Interviewer: How does a small helical protein grip a sheet where greasy side chains lie among charged ones? The target is small ribosomal subunit protein bS6 from a Phycisphaeraceae bacterium.

Target sequence: MPEKRTYTYEAMFLIGQAAAADLAGVIEHIKEIMARGHAEIIAMRKWDERRLAYEIKKQKRGLYILCYFKAANTDLPHIERDCNLSEKVLRALILRCDHLTMDEMAAADGREALDTEAKLRAKAMAEAPAPQPEPVPAAADTEDEEA

Starting binder: GDDDDDDDDTAAEIRRLMRRFVRRLEKAAEADDDAEMKRLVRRFLRRARRRLRRAGKKNAAFSRVVAKAARYYLSAQLDPR

The two are predicted to dock like this:
């Protein structure tokens, strides 16, 4: 039986475009997964956002989020299971991260930028335009209709 | 010039392992078989790490292999351009 030990990990999350519209919800969801696994988040940032080579669950674009975290090896299967069951996380790759120092991982942090982007997306969702009536032409004086 | 030595043999073996890994990864991606993709990544990394440790290589060499394997896993899902 492996002995319980704490390690650092690199996670790469693929988020579908539909879930990424509620980026604040995605960030909270990842935090919840980590909390249930008793993990300490060292860094989290957007890594890439691009068109997928093929559709995954009917989605054509994806947002990749990089996360460095610290957790016990015995908790990692729970984190992996929660990622597999998630409706927001389409894919996740979690690997041991023995090759970076804590300072190097912390330097990759982008949580402030993520929070800023999440607020912008939330504002855009709340301000979704209502259908506007078609503008009436400026017809204060509709006079000469020359033929 | 550039002669074969222990480092060159290790790099050549890792490149051969990487090519086989990428070919199998692409097939698993086409089948939408993420469990197999992850299994392939972890198997490849275990073999590569063992080879690097036997050759006395530092963690930086393994870090580059990890980064490349992760990019292939993700690239199987991203439009290659």
């Amino acid at each position: 039986m492996p002995e319980k030990r704490t390690y650092t990990y690199e996670a790469m999350f693929l988020i579908g475009q539909a879930a990424a519209a509620d980026l604040a919800g995605v960030i909270e969801h990842i935090k919840e997964i980590m909390a249930r696994g008793h993990a300490e988040i060292i860094a989290m940032r957007k890594w890439d956002e691009r068109r997928l080579a093929y559709e995954i669950k009917k989605q054509k674009r994806g947002l990749y989020i990089l996360c460095y975290f610290k957790a016990a090896n015995t908790d990692l299967p729970h984190i992996e299971r929660d990622c597999n069951l998630s409706e927001k996380v389409l894919r996740a790759l979690i690997l041991r991260c023995d090759h970076l120092t804590m300072d190097e991982m912390a330097a990759a942090d982008g949580r402030e930028a993520l929070d800023t982007e999440a607020k912008l997306r939330a504002k855009a969702m709340a301000e979704a335009p209502a259908p506007q009536p078609e503008p009436v032409p400026a017809a204060a004086d509709t006079e000469d209709e020359e033929a | 010039g550039d002669d074969d030595d222990d480092d060159d043999d290790t790099a050549a073996e890792i490149r051969r392992l990487m090519r086989r890994f990428v070919r199998r990864l692409e097939k698993a991606a086409e089948a939408d078989d993420d469990a197999e993709m992850k299994r392939l990544v972890r198997r490849f990394l275990r073999r590569a790490r063992r080879r690097l440790r036997r050759a006395g290589k530092k963690n930086a060499a393994f870090s580059r292999v990890v980064a490349k394997a992760a990019r292939y896993y993700l690239s199987a899902q991203l439009d290659p351009r």

Designer: It has to cover exposed nonpolar surface without stranding charges away from water. Structures and outcomes here are predictions from scoring modelled interfaces, not measurements. Every mutation is in the binder, and each trial is compared with the reference, the best design so far.

Interviewer: The first trial combines Met37→Tyr, Arg49→Lys and Tyr73→Trp. What do the original residues touch?

Designer: Met37 grazes target Arg91, Arg49 pairs with target Asp98, and Tyr73 rests on target Leu93. The variant is far inferior by the score, with no reliable pose. Tryptophan may crowd the interface, but any of the mutations could be responsible.

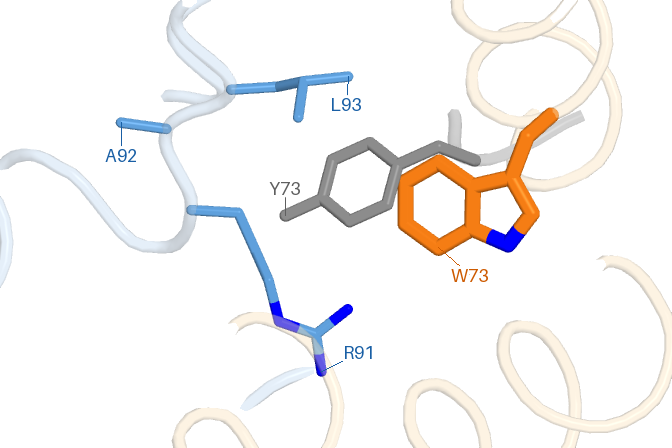
Tyr73→Trp near target Arg91, Ala92 and Leu93, with the old side chain gray, the new one orange and target residues blue. The close-ups each come from a single predicted structure, whose polar contacts are dashed; the text counts only contacts that most of the models share.

Interviewer: What about Ala76→Val, in the third helix?

Designer: Ala76 only brushes target Tyr54. The score is essentially unchanged. Valine skims target Ala53 and Tyr54, probably burying too little to matter, although binder Asp79 gains a salt bridge to target Arg51.

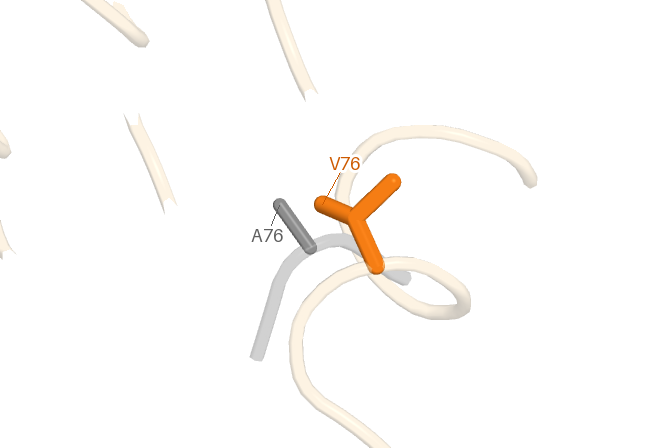
Ala76→Val, with no target residue close enough to draw.

Interviewer: And Glu26→Lys with Leu74→Val?

Designer: Glu26 makes no lasting contact, while Leu74 sits against target Met12, Trp47 and Tyr64. This pair is superior by the score and becomes the reference. Lys26 stays off the target, and Val74 keeps Met12 and Tyr64 but loses Trp47. Binder Ala29, Leu78 and Arg81 gain contacts with target Tyr54, Asp48 and Arg50, respectively. A shorter side chain may let the helix settle differently, though neither mutation is tested alone.

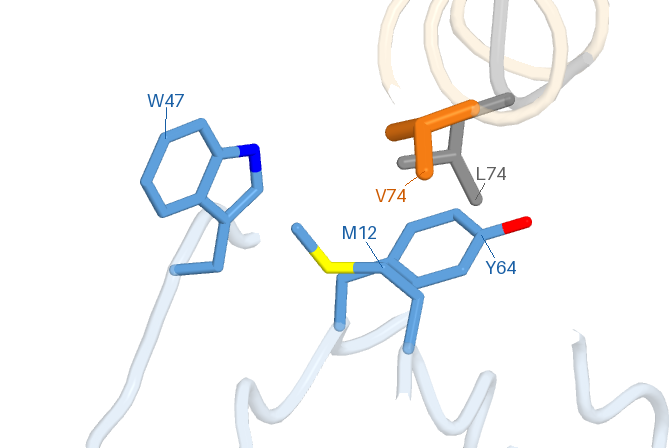
Leu74→Val beside target Met12, Trp47 and Tyr64.

Interviewer: Next come Asp32→Glu, Ala67→His and Ala76→Met.

Designer: Loop residue Asp32 forms a salt bridge with target Arg91, Ala67 has no stable partner, and Ala76 grazes target Ala53 and Tyr54. By the score the combination is superior, so all three carry forward. Glu32 now lies against Tyr54, His67 has no persistent contact, and Met76 remains peripheral. Binder Ala29 loses Tyr54, but a close approach between binder Arg81 and target Arg50 also disappears. Relieving that repulsion might help.

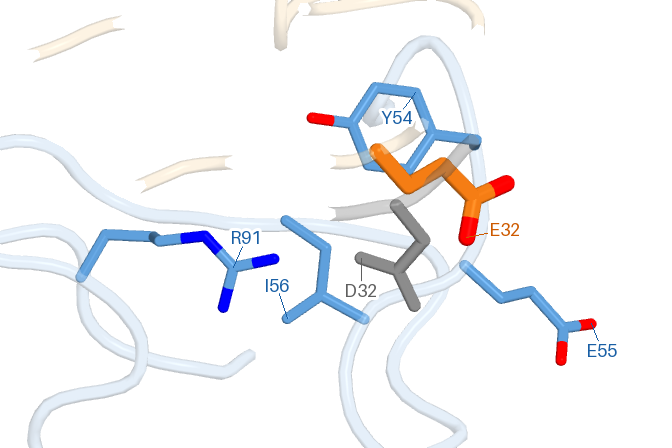
Asp32→Glu with target Tyr54, Glu55, Ile56 and Arg91.

Interviewer: How does Val41→Tyr fare in the second helix?

Designer: Val41 leans on target Leu95. The trial comes out level with the reference. The pose shifts, and tyrosine only skims target Leu93 and Leu95. Binder Asp34 and Met37 reach target Tyr54, while binder Lys38 loses its hydrogen bond to target Ala92, so gains and losses may cancel.

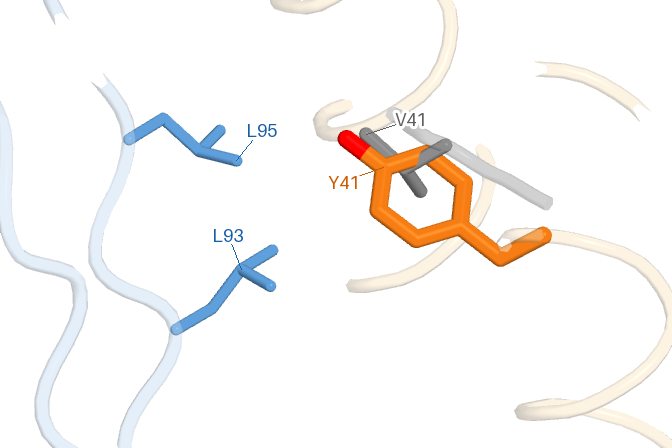
Val41→Tyr near target Leu93 and Leu95.

Interviewer: And Arg71→Asn?

Designer: Arg71 lies against target Trp47. The score hardly moves. Asparagine scarcely reaches the ring, suggesting that this contact contributes little at this stage.

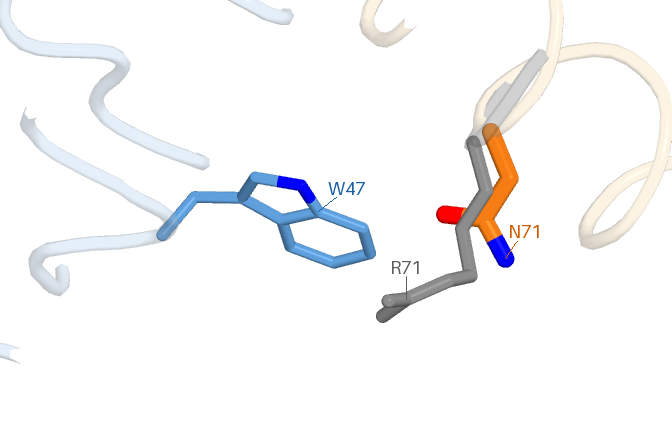
Arg71→Asn beside target Trp47.

Interviewer: What happens with Val41→Tyr, Tyr73→Glu and Gln77→Glu together?

Designer: Val41 and Tyr73 cover target Leu95 and Leu93. Gln77 hydrogen-bonds to target Tyr64 and, backbone to backbone, to target Ala53. The result is far inferior by the score, and no dependable pose emerges. Tyr41 alone is tolerated, so suspicion falls on the glutamates, whose charges would be costly to bury against nonpolar surface.

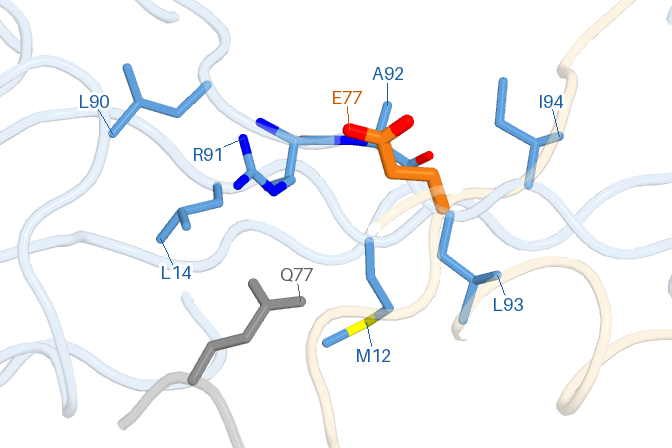
Gln77→Glu laid onto the earlier design's pose, with target Met12, Leu14 and Leu90 through Ile94.

Interviewer: Take Val41→Met, Val66→Gln and Arg81→Trp.

Designer: Val41 touches target Leu95, Val66 touches target His99, and Arg81 sits near the like charge of target Arg51. The score rates this variant inferior. Met41 covers target Leu93 and Leu95, Gln66 hydrogen-bonds to target Glu10, and Trp81 grazes target Arg50. Those reasonable-looking contacts don't explain the loss.

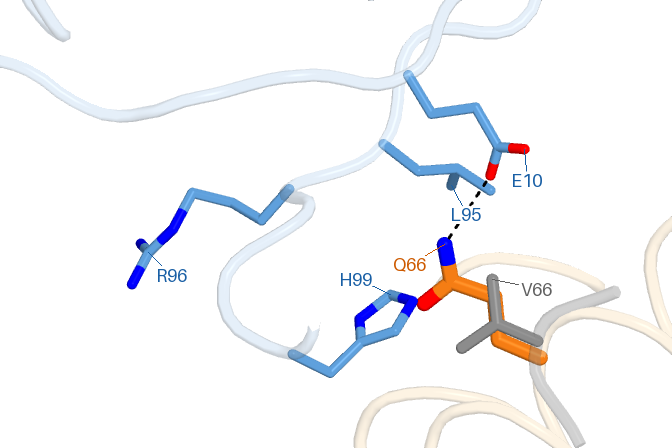
Val66→Gln with target Glu10, Leu95, Arg96 and His99.

Interviewer: What about Gln77→Tyr on its own?

Designer: Gln77 has its hydrogen bonds to target Ala53 and Tyr64. The two designs score about the same. Tyrosine keeps the backbone bond, nestles against target Leu14, Tyr54, Ile56 and Arg91, and hydrogen-bonds to Arg91. That may merely compensate for losing the bond to Tyr64.

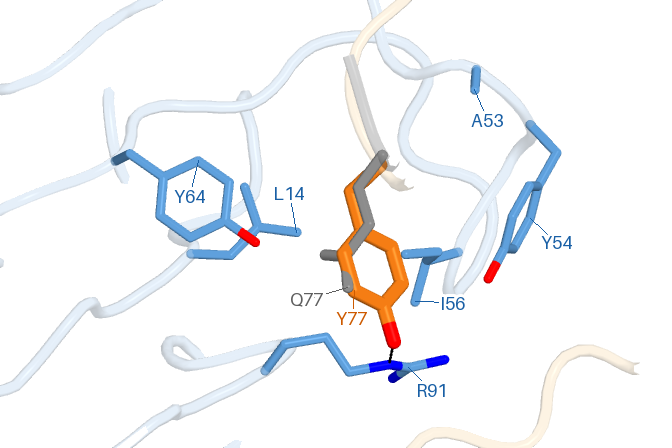
Gln77→Tyr among target Leu14, Ala53, Tyr54, Ile56, Tyr64 and Arg91.

Interviewer: And Val41→Ile with Ser63→Lys?

Designer: Val41 meets target Leu95, and Ser63 meets target His99. It is effectively a tie, so the reference stays. Ile41 moves to target Leu93, while Lys63 touches target His99 and Leu100 and pairs with target Glu104. Water may weaken that salt bridge, and binder Arg81 again approaches the positive target Arg50.

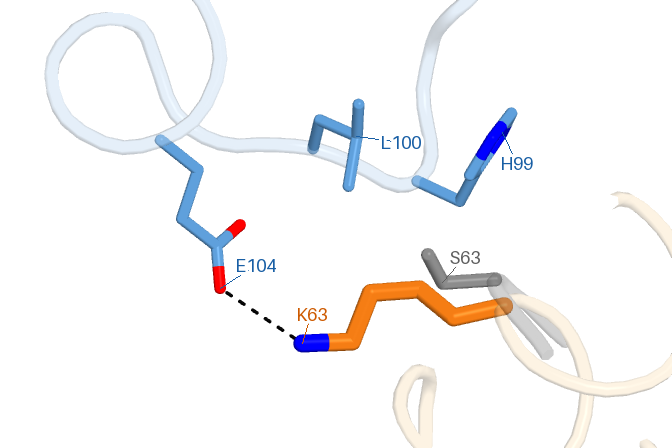
Ser63→Lys near target His99, Leu100 and Glu104.

Interviewer: What does Phe62→Trp do?

Designer: Phe62, in the third helix, rests against target His99. The replacement is superior by the score and gives a new reference. Yet Trp62 has no consistent target contact, so direct contacts don't explain the gain. It might alter the binder's own packing and how that helix is presented.

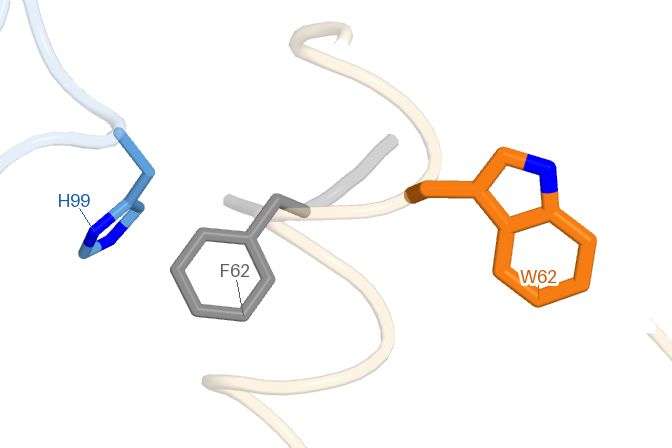
Phe62→Trp near target His99.

Interviewer: Then Arg24→Lys and Val66→Arg?

Designer: Neither old residue holds onto the target in this reference. The score shows no real difference. Lys24 stays clear, while Arg66 pairs with target Glu10, touches target Leu95 and His99, and hydrogen-bonds to the backbone of target Arg96. Lost contacts may offset this: binder Val41 leaves target Leu93, and binder Gln77 loses its hydrogen bond to target Tyr64.

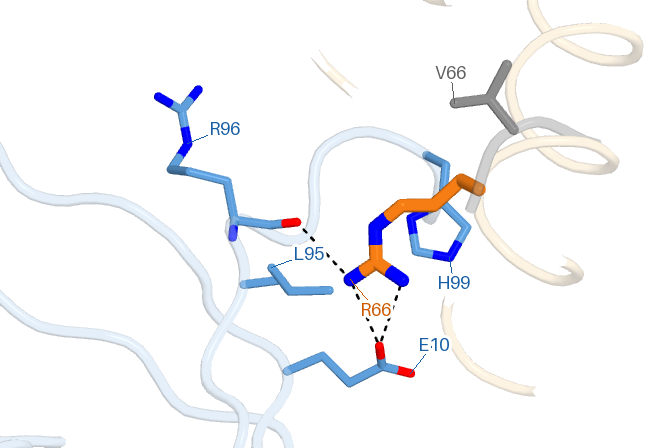
Val66→Arg with target Glu10, Leu95, Arg96 and His99.

Interviewer: How about Leu45→Trp and Arg71→Tyr?

Designer: Leu45 sits on target Leu95. Arg71 now pairs with target Glu10 and hydrogen-bonds to target Tyr68, besides touching target Trp47. This variant proves inferior by the score. Trp45 spans target Leu93 and Leu95, but Tyr71 only brushes Trp47. Losing arginine's polar contacts is a plausible cost, since it lacked them when asparagine was tolerated, though Trp45 could contribute.

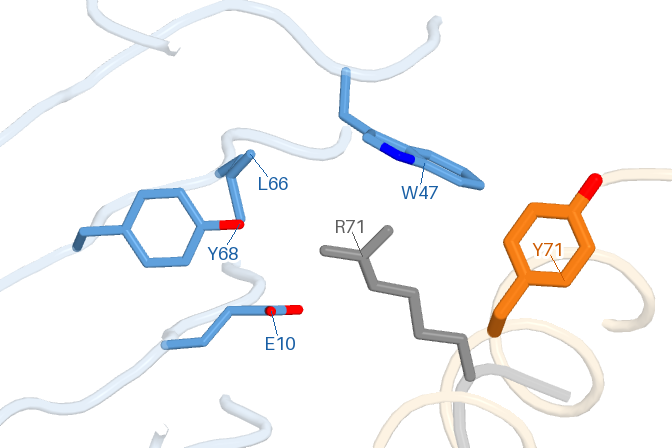
Arg71→Tyr with target Glu10, Trp47, Leu66 and Tyr68.

Interviewer: And Asp34→Gln with Gln77→Trp?

Designer: Asp34 forms a salt bridge with target Arg91. Gln77 hydrogen-bonds to that arginine, to target Tyr64 and to the backbone of target Ala53. By the score, the pair is far inferior. Gln34 still touches Arg91, and Trp77 keeps the backbone bond and packs much as tyrosine does, but both polar links to Arg91 vanish, along with the Tyr64 bond. Covering that charge without a partner may be the problem, since the tolerated Tyr77 does bond to it.

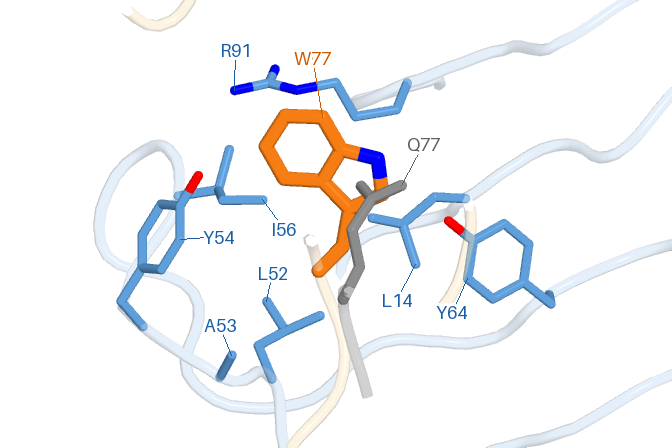
Gln77→Trp among target Leu14, Leu52, Ala53, Tyr54, Ile56, Tyr64 and Arg91.

Interviewer: What comes of Lys38→Gln and Ser63→Ile?

Designer: Lys38 hydrogen-bonds to the backbone of target Ala92, and Ser63 touches target His99. The outcome is inferior by the score. Gln38 turns to target Arg91, and Ile63 contacts target Asp98 and His99. Binder Val41 loses target Leu95, and binder Arg42 loses its salt bridge to target Glu80, suggesting that the second helix sits less well despite new contacts with target Tyr54.

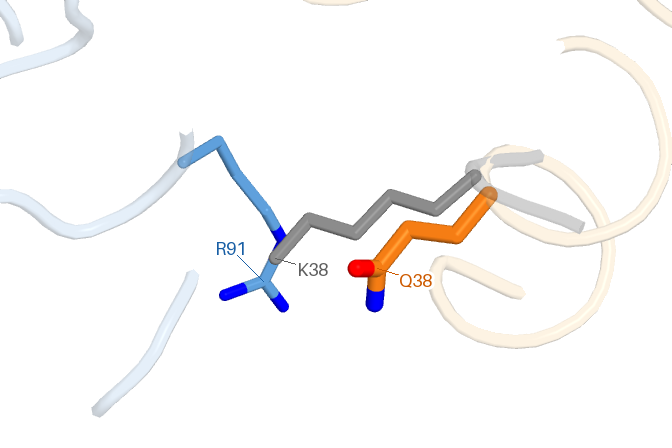
Lys38→Gln near target Arg91, with the old binder laid onto the new pose.

Interviewer: And His67→Arg with Tyr73→Ile?

Designer: His67 now hydrogen-bonds to target Glu10 and lies against target Leu95 and His99, while Tyr73 covers target Leu93. The score puts this variant far below the reference, with no trustworthy pose. Every trial replacing Tyr73 ends this way, which hints that it matters, but each includes other mutations.

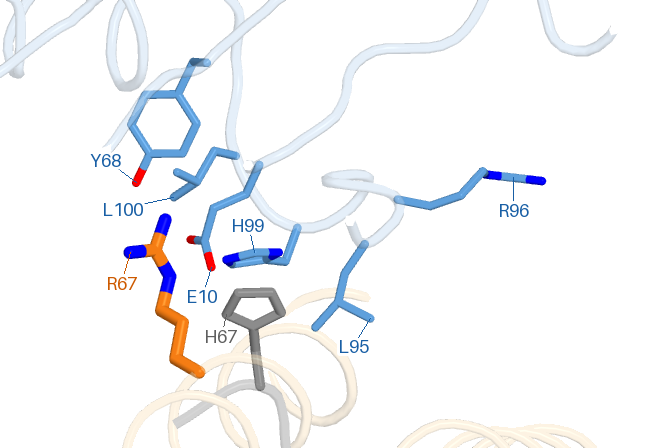
His67→Arg laid onto the earlier design's pose, with target Glu10, Tyr68, Leu95, Arg96, His99 and Leu100.

Interviewer: Which design is best overall?

Designer: The one carrying Glu26→Lys, Asp32→Glu, Phe62→Trp, Ala67→His, Leu74→Val and Ala76→Met. It is far superior to the start by the score, and its interface is predicted with confidence.

Final binder: GDDDDDDDDTAAEIRRLMRRFVRRLKKAAEAEDDAEMKRLVRRFLRRARRRLRRAGKKNAAWSRVVHKAARYYVSMQLDPR

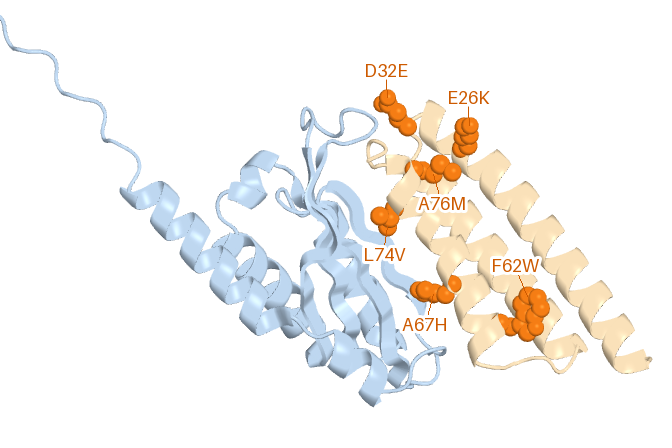
The final complex, with the target pale blue, the binder pale orange and side chains that differ from the start as orange spheres.

Interviewer: So what does this target want from a binder?

Designer: The predictions favor modest nonpolar side chains over the sheet: binder Val41 and Leu45 on target Leu93 and Leu95, and Val74 on target Met12 and Tyr64. Binder Tyr73 adds a ring over Leu93, and Trp62 helps, apparently indirectly.

Around that center they favor matched polar partners: binder Asp34 and Gln77 for target Arg91, His67 and Arg71 for target Glu10, and Lys38 and Arg42 for the backbone of target Ala92 and Ile94. Much of this is inferred from combined mutations, but it argues against replacing Tyr73, putting acids at binder positions 73 and 77, or trading polar links for bulk. Extra contacts alone often leave predicted binding no better.